Designing a minibinder against the putative peroxiredoxin ycf42

Target, from Mucorineae: MSILLTESAFDDSVNRKRRRMGETEECAKKPVLSRDNTPVSFMFNPASQVRPNMVAPDFNCAAIIQHEIGRFQLSSLFSTYKAVILFFYEGDFTPISCKDLSLIYHNFERFQSLGAIPVAISTDTEMVHKAFVDQSSLGFNPPFPLVSDTTRSVSRHFNVINSETGMAQRAAFVIDNTRQIRFSFVLEDNRLSHSMDTICTIVSSKITAVQ

Starting binder, 77 residues: MKPNQTTEDEDGTITIRKRLNLFLKSKGILIEVIIEVTGKYDADDDDDDEREKIIDKAYKKVDKKVKKVIKKYDDDD

This is the structural model for those sequences.
Amino acid sequence: MSILLTESAFDDSVNRKRRRMGETEECAKKPVLSRDNTPVSFMFNPASQVRPNMVAPDFNCAAIIQHEIGRFQLSSLFSTYKAVILFFYEGDFTPISCKDLSLIYHNFERFQSLGAIPVAISTDTEMVHKAFVDQSSLGFNPPFPLVSDTTRSVSRHFNVINSETGMAQRAAFVIDNTRQIRFSFVLEDNRLSHSMDTICTIVSSKITAVQ
Amino acid sequence: MKPNQTTEDEDGTITIRKRLNLFLKSKGILIEVIIEVTGKYDADDDDDDEREKIIDKAYKKVDKKVKKVIKKYDDDD
């Protein structure tokens, strides 16, 4: 078996003067080049983005909360939790979505012990979410909200809309209590389980700490 | 380049690409981490368990690398 791994590194020796504290524009940029077909940080673009916004807007949506239709507001959670883990999924009743939600469920107490709450979101209506949980399609009662982004406004802000289907891509975002997106990834396959440890590491790290 | 993708060739070559975004708020720096792992198994051997072991090992290496990056910049705060 041959495995190529790329190291992500910032070469501080090349940019010494630009590493002074508080000089973000001068700290920006230097990619570390890899010669082995496994690029490392060469696409590093600090301060300049064609990427998802790093600020999560507050939002208020219909949702399933403890088996009942209610209203979800992102900002309301930060009186209790230091972080929200926002999990986008493609839609109710699919095998992939059920596996994703089950993985979130099995890690729920772990997230809460770290001061975080998971929140699941799709473009389904709250009536579809209600049917989904009432039919016991998951095999458990979600202890976390299922949010209905029917207008796509939230999914569009996070840049996770599949333009061909109009549904959200499978993705996760760690949002701190200042509504800053601190970590994100898009899921490529059925391997969400390998990402749960990484999410927990990020949530427990100083990266997600509030100043 | 395609972001987060797993591909498998007919000769048993598996390529896993994972892209992550990490925002270092104190430094105002966005880090894009791209990890690509390639593994090979005997495609003539109908052993799904061996293929899954190779994929699983590759994802564990990805996760280890991501944790190292997080820890490196966590110590800078």

The site centers on a target strand running from Arg182 to Val186, the loop after it, and a helix bearing His194, Asp197 and Thr198. The binder's second strand pairs with that target strand, its first strand reaches the loop, and its long helix lies against the target helix. All structures and binding outcomes here are computed predictions, and none comes from an assay. Each design is made from, and compared with, the best so far, called the reference.

Design 1. The replacements are arginine 19 to leucine and phenylalanine 23 to tyrosine. Arg19 only grazes target Phe185 and Val186, while Phe23 rests on target Met54 and Arg182 and pairs with the latter's backbone. The pair is predicted to impair binding severely and is dropped. No reliable pose emerges, so contacts cannot show which replacement is responsible.

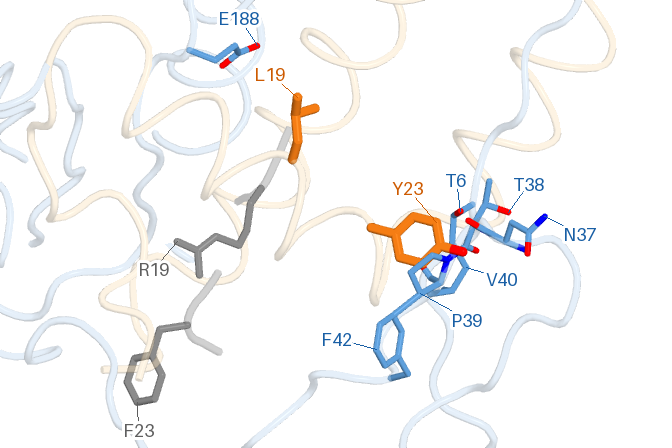
Arginine 19 to leucine and phenylalanine 23 to tyrosine on the earlier pose, with old side chains gray, new ones orange and target residues, including Val40, Phe42 and Glu188, blue. These views use one predicted model apiece and draw its polar contacts as dashes; the text goes by what most predictions agree on, which may be fewer bonds.

Design 2. Lysine 61 goes to leucine and aspartate 77 to alanine. Lys61, in the helix, has no lasting target contact, and the terminal Asp77 brushes target Ile207. Predicted binding is essentially unchanged, so the reference stands. Neither new residue holds a contact, suggesting that these positions contribute little here.

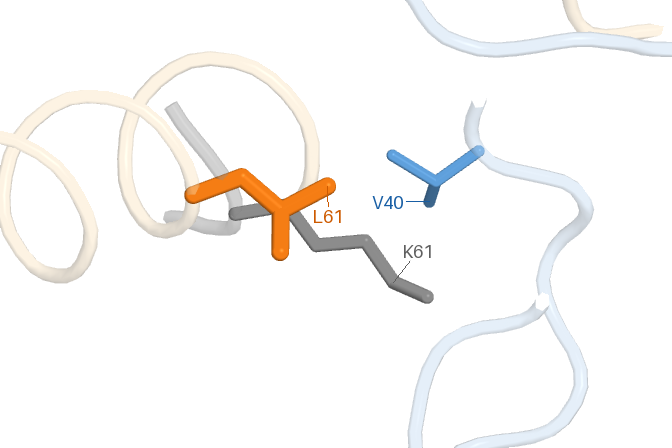
Lysine 61 to leucine near target Val40, with the old binder laid onto the new pose.

Design 3. This design changes lysine 25 to phenylalanine and tyrosine 73 to phenylalanine. From a loop, Lys25 forms a salt bridge with target Asp176, hydrogen-bonds to Thr178 and lies against Gln180 and Arg182; Tyr73 has no stable target partner. The design is predicted to impair binding and is set aside. Its pose is uncertain. Phenylalanine cannot supply lysine's charge or hydrogen bond, a plausible cost, though losing the Tyr73 hydroxyl may also matter.

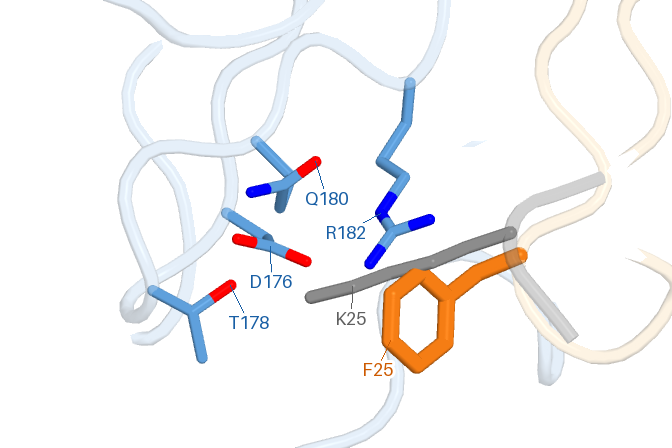
Lysine 25 to phenylalanine, with target Asp176, Thr178, Gln180 and Arg182.

Design 4. The sole replacement is aspartate 63 to glutamate, in the helix, where Asp63 hydrogen-bonds to target Thr198. It is predicted to improve binding and becomes the reference. Glu63 keeps that bond, adds one to the Thr198 backbone and leans on target Asp197. As the pose shifts, binder Thr6 gains a backbone hydrogen bond to target Asp189. The charge is the same, so the benefit probably comes from glutamate's longer reach.

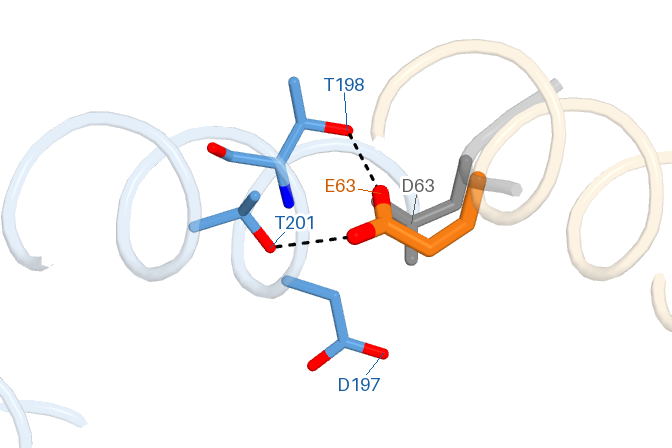
Aspartate 63 to glutamate by target Asp197, Thr198 and Thr201, with the old binder laid onto the new pose.

Design 5. Next come isoleucine 34 to serine and lysine 67 to arginine. Ile34, in the third strand, pairs with the backbone of target Ile3 and packs against Leu4; Lys67, in the helix, just reaches target Thr201. Together they are predicted to improve binding, and both are kept. Ser34 pairs with the backbones of target Ile3 and Leu5, while Arg67 lies across target Asp197, Thr198 and Thr201. Extended strand pairing or arginine's broader contact could each explain the gain.

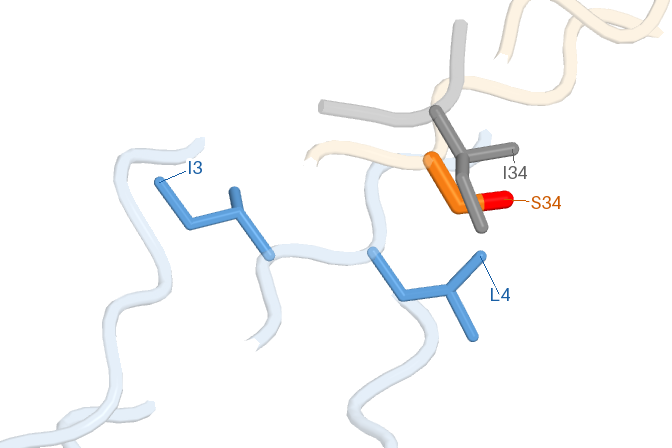
Isoleucine 34 to serine, with target Ile3 and Leu4.

Design 6. Two helix positions change, lysine 65 to glutamate and aspartate 74 to asparagine. Lys65 forms a salt bridge with target Glu7. Asp74 touches target Ser205 and Lys206 and hydrogen-bonds to the backbones of Lys206 and Ile207. The prediction is about level, and neither is retained. Glu65 holds no contact, and Asn74 keeps all but the Ile207 bond. The lost interactions may be dispensable, or offset by a salt bridge gained between binder Lys25 and target Asp176.

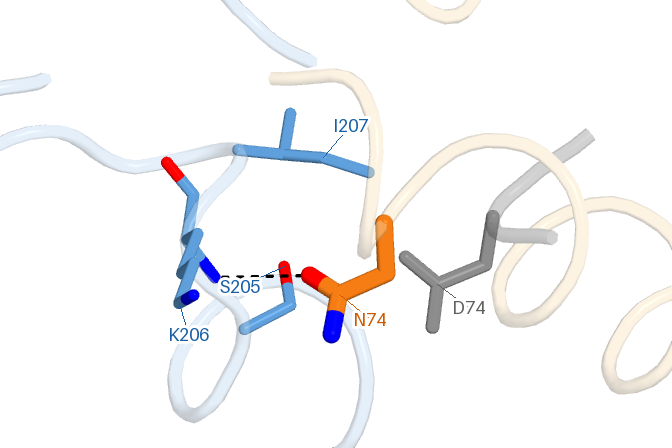
Aspartate 74 to asparagine, with target Ser205, Lys206 and Ile207.

Design 7. Here the replacements are threonine 6 to valine and isoleucine 29 to lysine. Thr6, in the first strand, hydrogen-bonds to target Asp189, and Ile29, in the third, skims target Met1. Binding is predicted to stay much the same, leaving the reference in place. Val6 only brushes target Asp189 and Arg191, while Lys29 settles against Met1. The threonine hydroxyl therefore seems nonessential, unless the new packing masks its loss.

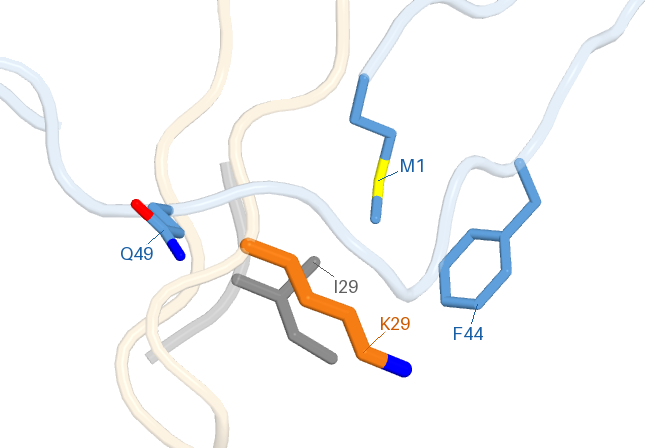
Isoleucine 29 to lysine, with target Met1, Phe44 and Gln49.

Design 8. Leucine 20 goes to phenylalanine and aspartate 74 to serine. Leu20, in the second strand, rests on target Phe183, and Asp74 touches the target's Ser205 to Ile207 loop, bonding to its backbone. This combination is predicted to improve binding and is carried forward. Phe20 stays on Phe183, Ser74 packs against Ile207 without the old hydrogen bonds, and binder Thr6 and Val66 gain packing on target Asp189 and Thr198, respectively. An aromatic partner may suit Phe183, or a smaller residue may let the helix settle; the effects are not separated.

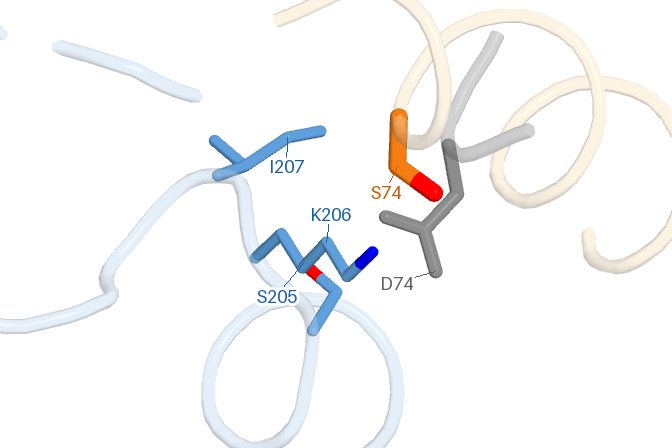
Aspartate 74 to serine, with target Ser205, Lys206 and Ile207.

Design 9. The replacements are phenylalanine 20 to leucine and valine 37 to isoleucine. Phe20 sits on target Phe183, and Val37, in the third strand, lightly touches target Glu7 and Ser8. They are predicted to impair binding and are discarded. Leu20 still meets Phe183 and Ile37 packs on Glu7, but the packing just gained by binder Thr6 and Val66 disappears. This fits a preference for phenylalanine at 20, although Ile37 could be responsible.

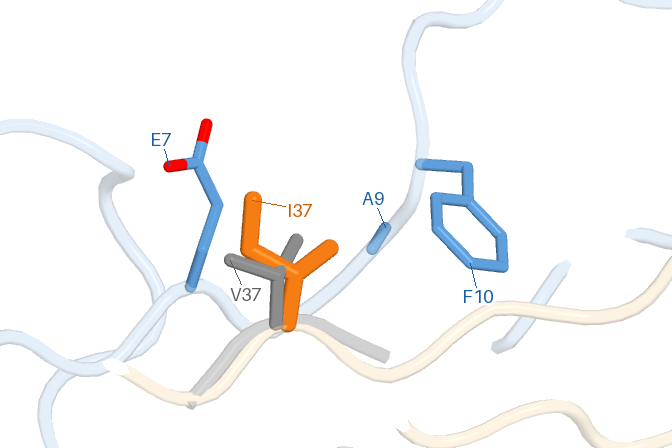
Valine 37 to isoleucine by target Glu7, Ala9 and Phe10, with the old binder laid onto the new pose.

Design 10. The one replacement, serine 34 to isoleucine, removes a residue paired with the backbones of target Ile3 and Leu5. The reversal is predicted to impair binding, so serine stays. Ile34 packs against target Leu4 but loses the backbone bonds. This isolates a benefit of serine, probably because a small side chain lets the strands pair more fully.

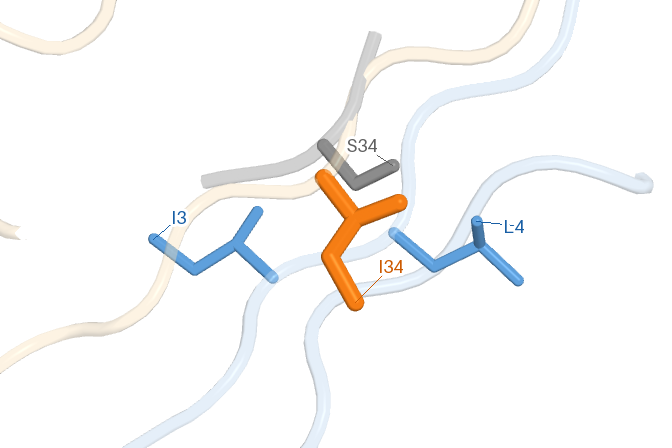
Serine 34 to isoleucine, with target Ile3 and Leu4.

Design 11. Proline 3 goes to tyrosine and valine 33 to tryptophan. Pro3, just before the first strand, lies on target Val186, Leu187 and Glu188, while Val33, in the third strand, grazes target Ile3. These replacements are predicted to impair binding, and neither is kept. Trp33 finds target Leu5 and Phe42, but Tyr3 hardly reaches Glu188. Binder Met1 leaves target Ser184 and Phe185, and binder Asn4 loses its backbone bond to Val186. Loosening the binder's N-terminus apparently outweighs the new aromatic packing.

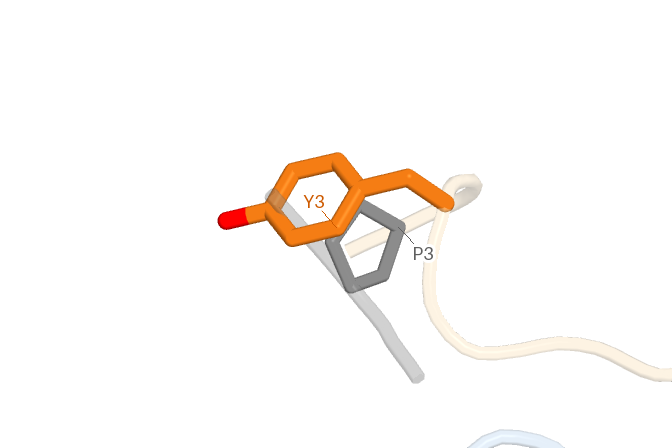
Proline 3 to tyrosine, with the old binder laid onto the new pose and no target residue close enough to draw.

Design 12. In the second strand, leucine 22 goes to isoleucine and phenylalanine 23 to tyrosine. Leu22 touches target Ile207, and Phe23 rests on target Met54 and Arg182, pairing with the latter's backbone. The design is predicted to improve binding and takes over as the reference. Ile22 spans target Ile202 and Ile207, while Tyr23 keeps the old contacts and adds target Pro52. Fuller packing at either position could account for this. Tyrosine's acceptance here points to Leu19 as the trouble in design 1, though the surrounding sequence differs.

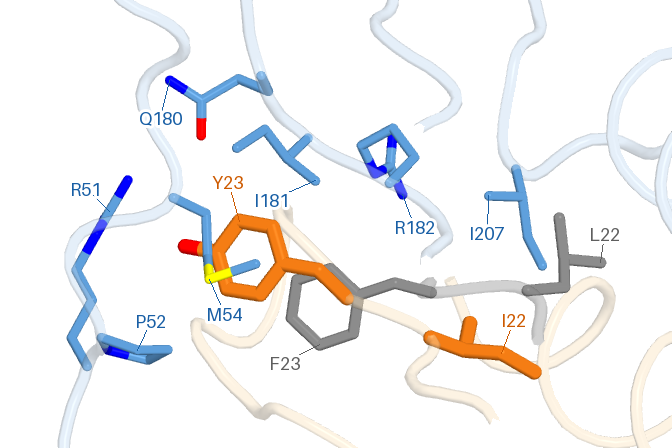
Leucine 22 to isoleucine and phenylalanine 23 to tyrosine, with target Pro52, Met54, Arg182 and Ile207.

Design 13. The single replacement is tyrosine 73 to leucine, at a helix position without lasting target contact. It is predicted to impair binding, and tyrosine is retained. Leu73 has no steady partner either, so local contacts do not explain the result. The pose shifts and binder Thr6 loses contacts with target Asp189 and Arg191, suggesting an indirect effect on how the binder sits.

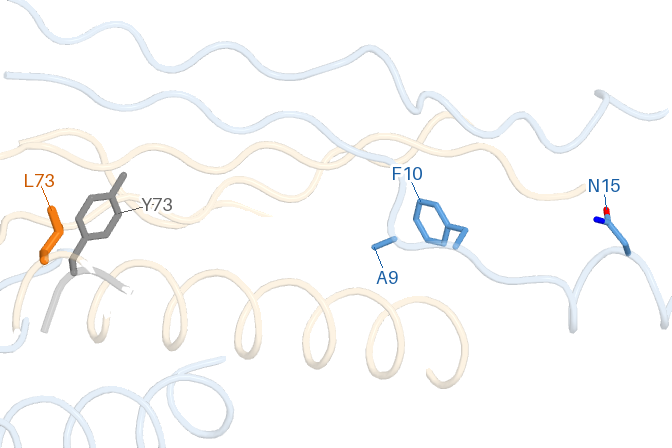
Tyrosine 73 to leucine, with target Ala9, Phe10 and Asn15.

Design 14. This design takes glycine 28 to leucine and valine 69 to alanine. Gly28, in the third strand, skims target Arg51 and Pro52; Val69, in the helix, holds no target contact. Predicted binding hardly changes, and the reference remains. Leu28 pairs with the backbone of target Gln49 and packs on it and Pro52, while Ala69 meets target Phe44. Losses elsewhere, including binder Ile22 against target Ile207, may cancel these gains.

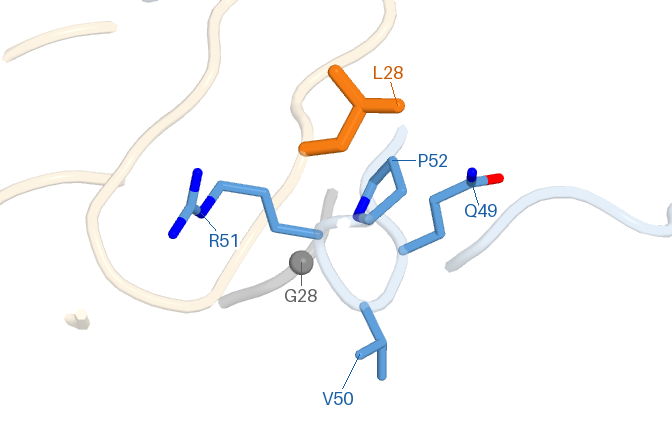
Glycine 28 to leucine, with target Gln49, Val50, Arg51 and Pro52.

Design 15. Glycine 39 goes to valine, in the third strand, and tyrosine 73 to leucine. Neither original residue steadily touches the target. The pair is predicted to impair binding and is left behind. The new residues form no stable contacts, and binder Thr6 loses the same interactions as in design 13. Leu73 alone could explain the result, with no evident rescue by Val39.

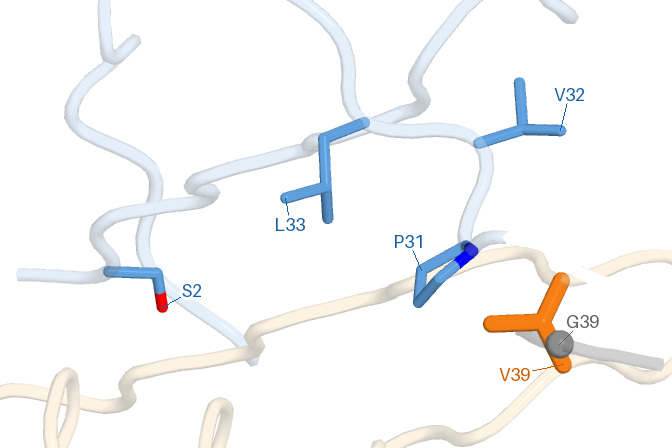
Glycine 39 to valine, with target Ser2, Pro31, Val32 and Leu33.

Design 16. The replacements are asparagine 4 to histidine and lysine 25 to aspartate. Asn4 pairs with the backbones of target Val186 and Glu188 and touches Leu187. Lys25 engages target Asp176, Thr178 and Gln180, while lying against the like-charged Arg182. The design is predicted to impair binding greatly, and the reference holds. Asp25 forms a salt bridge with Arg182 but gives up the other partners. His4 only grazes Glu188, and binder Gln5 and Thr6 lose hydrogen bonds to target Glu188 and Asp189. Both anchors appear weakened, so neither replacement can be singled out.

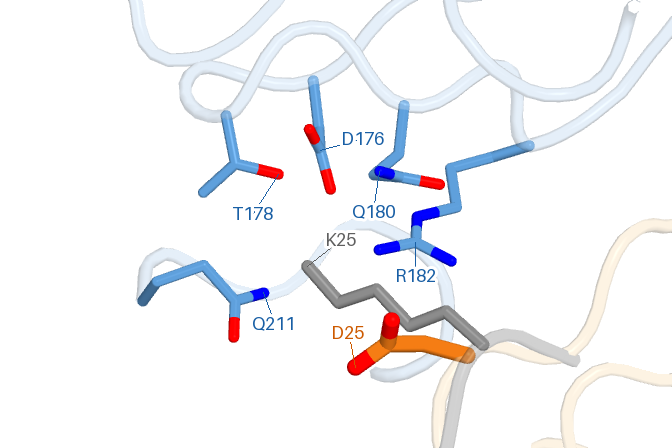
Lysine 25 to aspartate, with target Asp176, Thr178, Gln180 and Arg182.

The best overall is design 12: MKPNQTTEDEDGTITIRKRFNIYLKSKGILIEVSIEVTGKYDADDDDDDEREKIIDKAYKKVEKKVRKVIKKYSDDD

It differs from the start at Phe20, Ile22, Tyr23, Ser34, Glu63, Arg67 and Ser74. It is predicted to bind far better, with a confidently modelled interface.

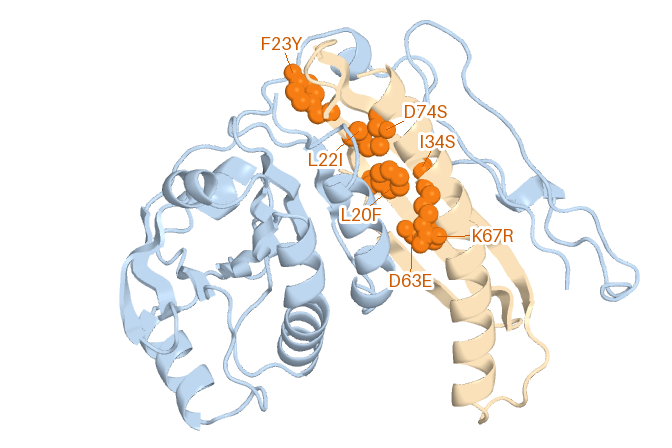
The final complex, with the target pale blue, the binder pale orange and side chains that differ from the start as orange spheres.

The predictions favor a binder that combines backbone pairing with close hydrophobic packing. Binder Asn21 and Tyr23 pair with target Ser184 and Arg182, and binder Asn4 with Val186 and Glu188, flanked by the packing of binder Met1 and Pro3. The favored side chains are aromatic at 20 against target Phe183, branched and hydrophobic at 22 against Ile202 and Ile207, and aromatic at 23 over Pro52 and Met54, although these were only tested in pairs.

Along the target helix, the predictions favor long polar side chains: glutamate at 63 for Thr198 and, less certainly, arginine at 67, which forms a salt bridge with Asp197 in the final model. Binder Glu52 and Tyr59 cover target Arg191, and binder Ile70 rests on Thr201 and Ile202. Small serines suit position 34 and perhaps 74. The clearest things to avoid are isoleucine at 34 and leucine at 73, even though position 73 has no steady target contact. Paired replacements also argue against leucine at 19, large aromatic residues at 3 and 33, histidine at 4, and removing the positive charge at 25 that faces target Asp176.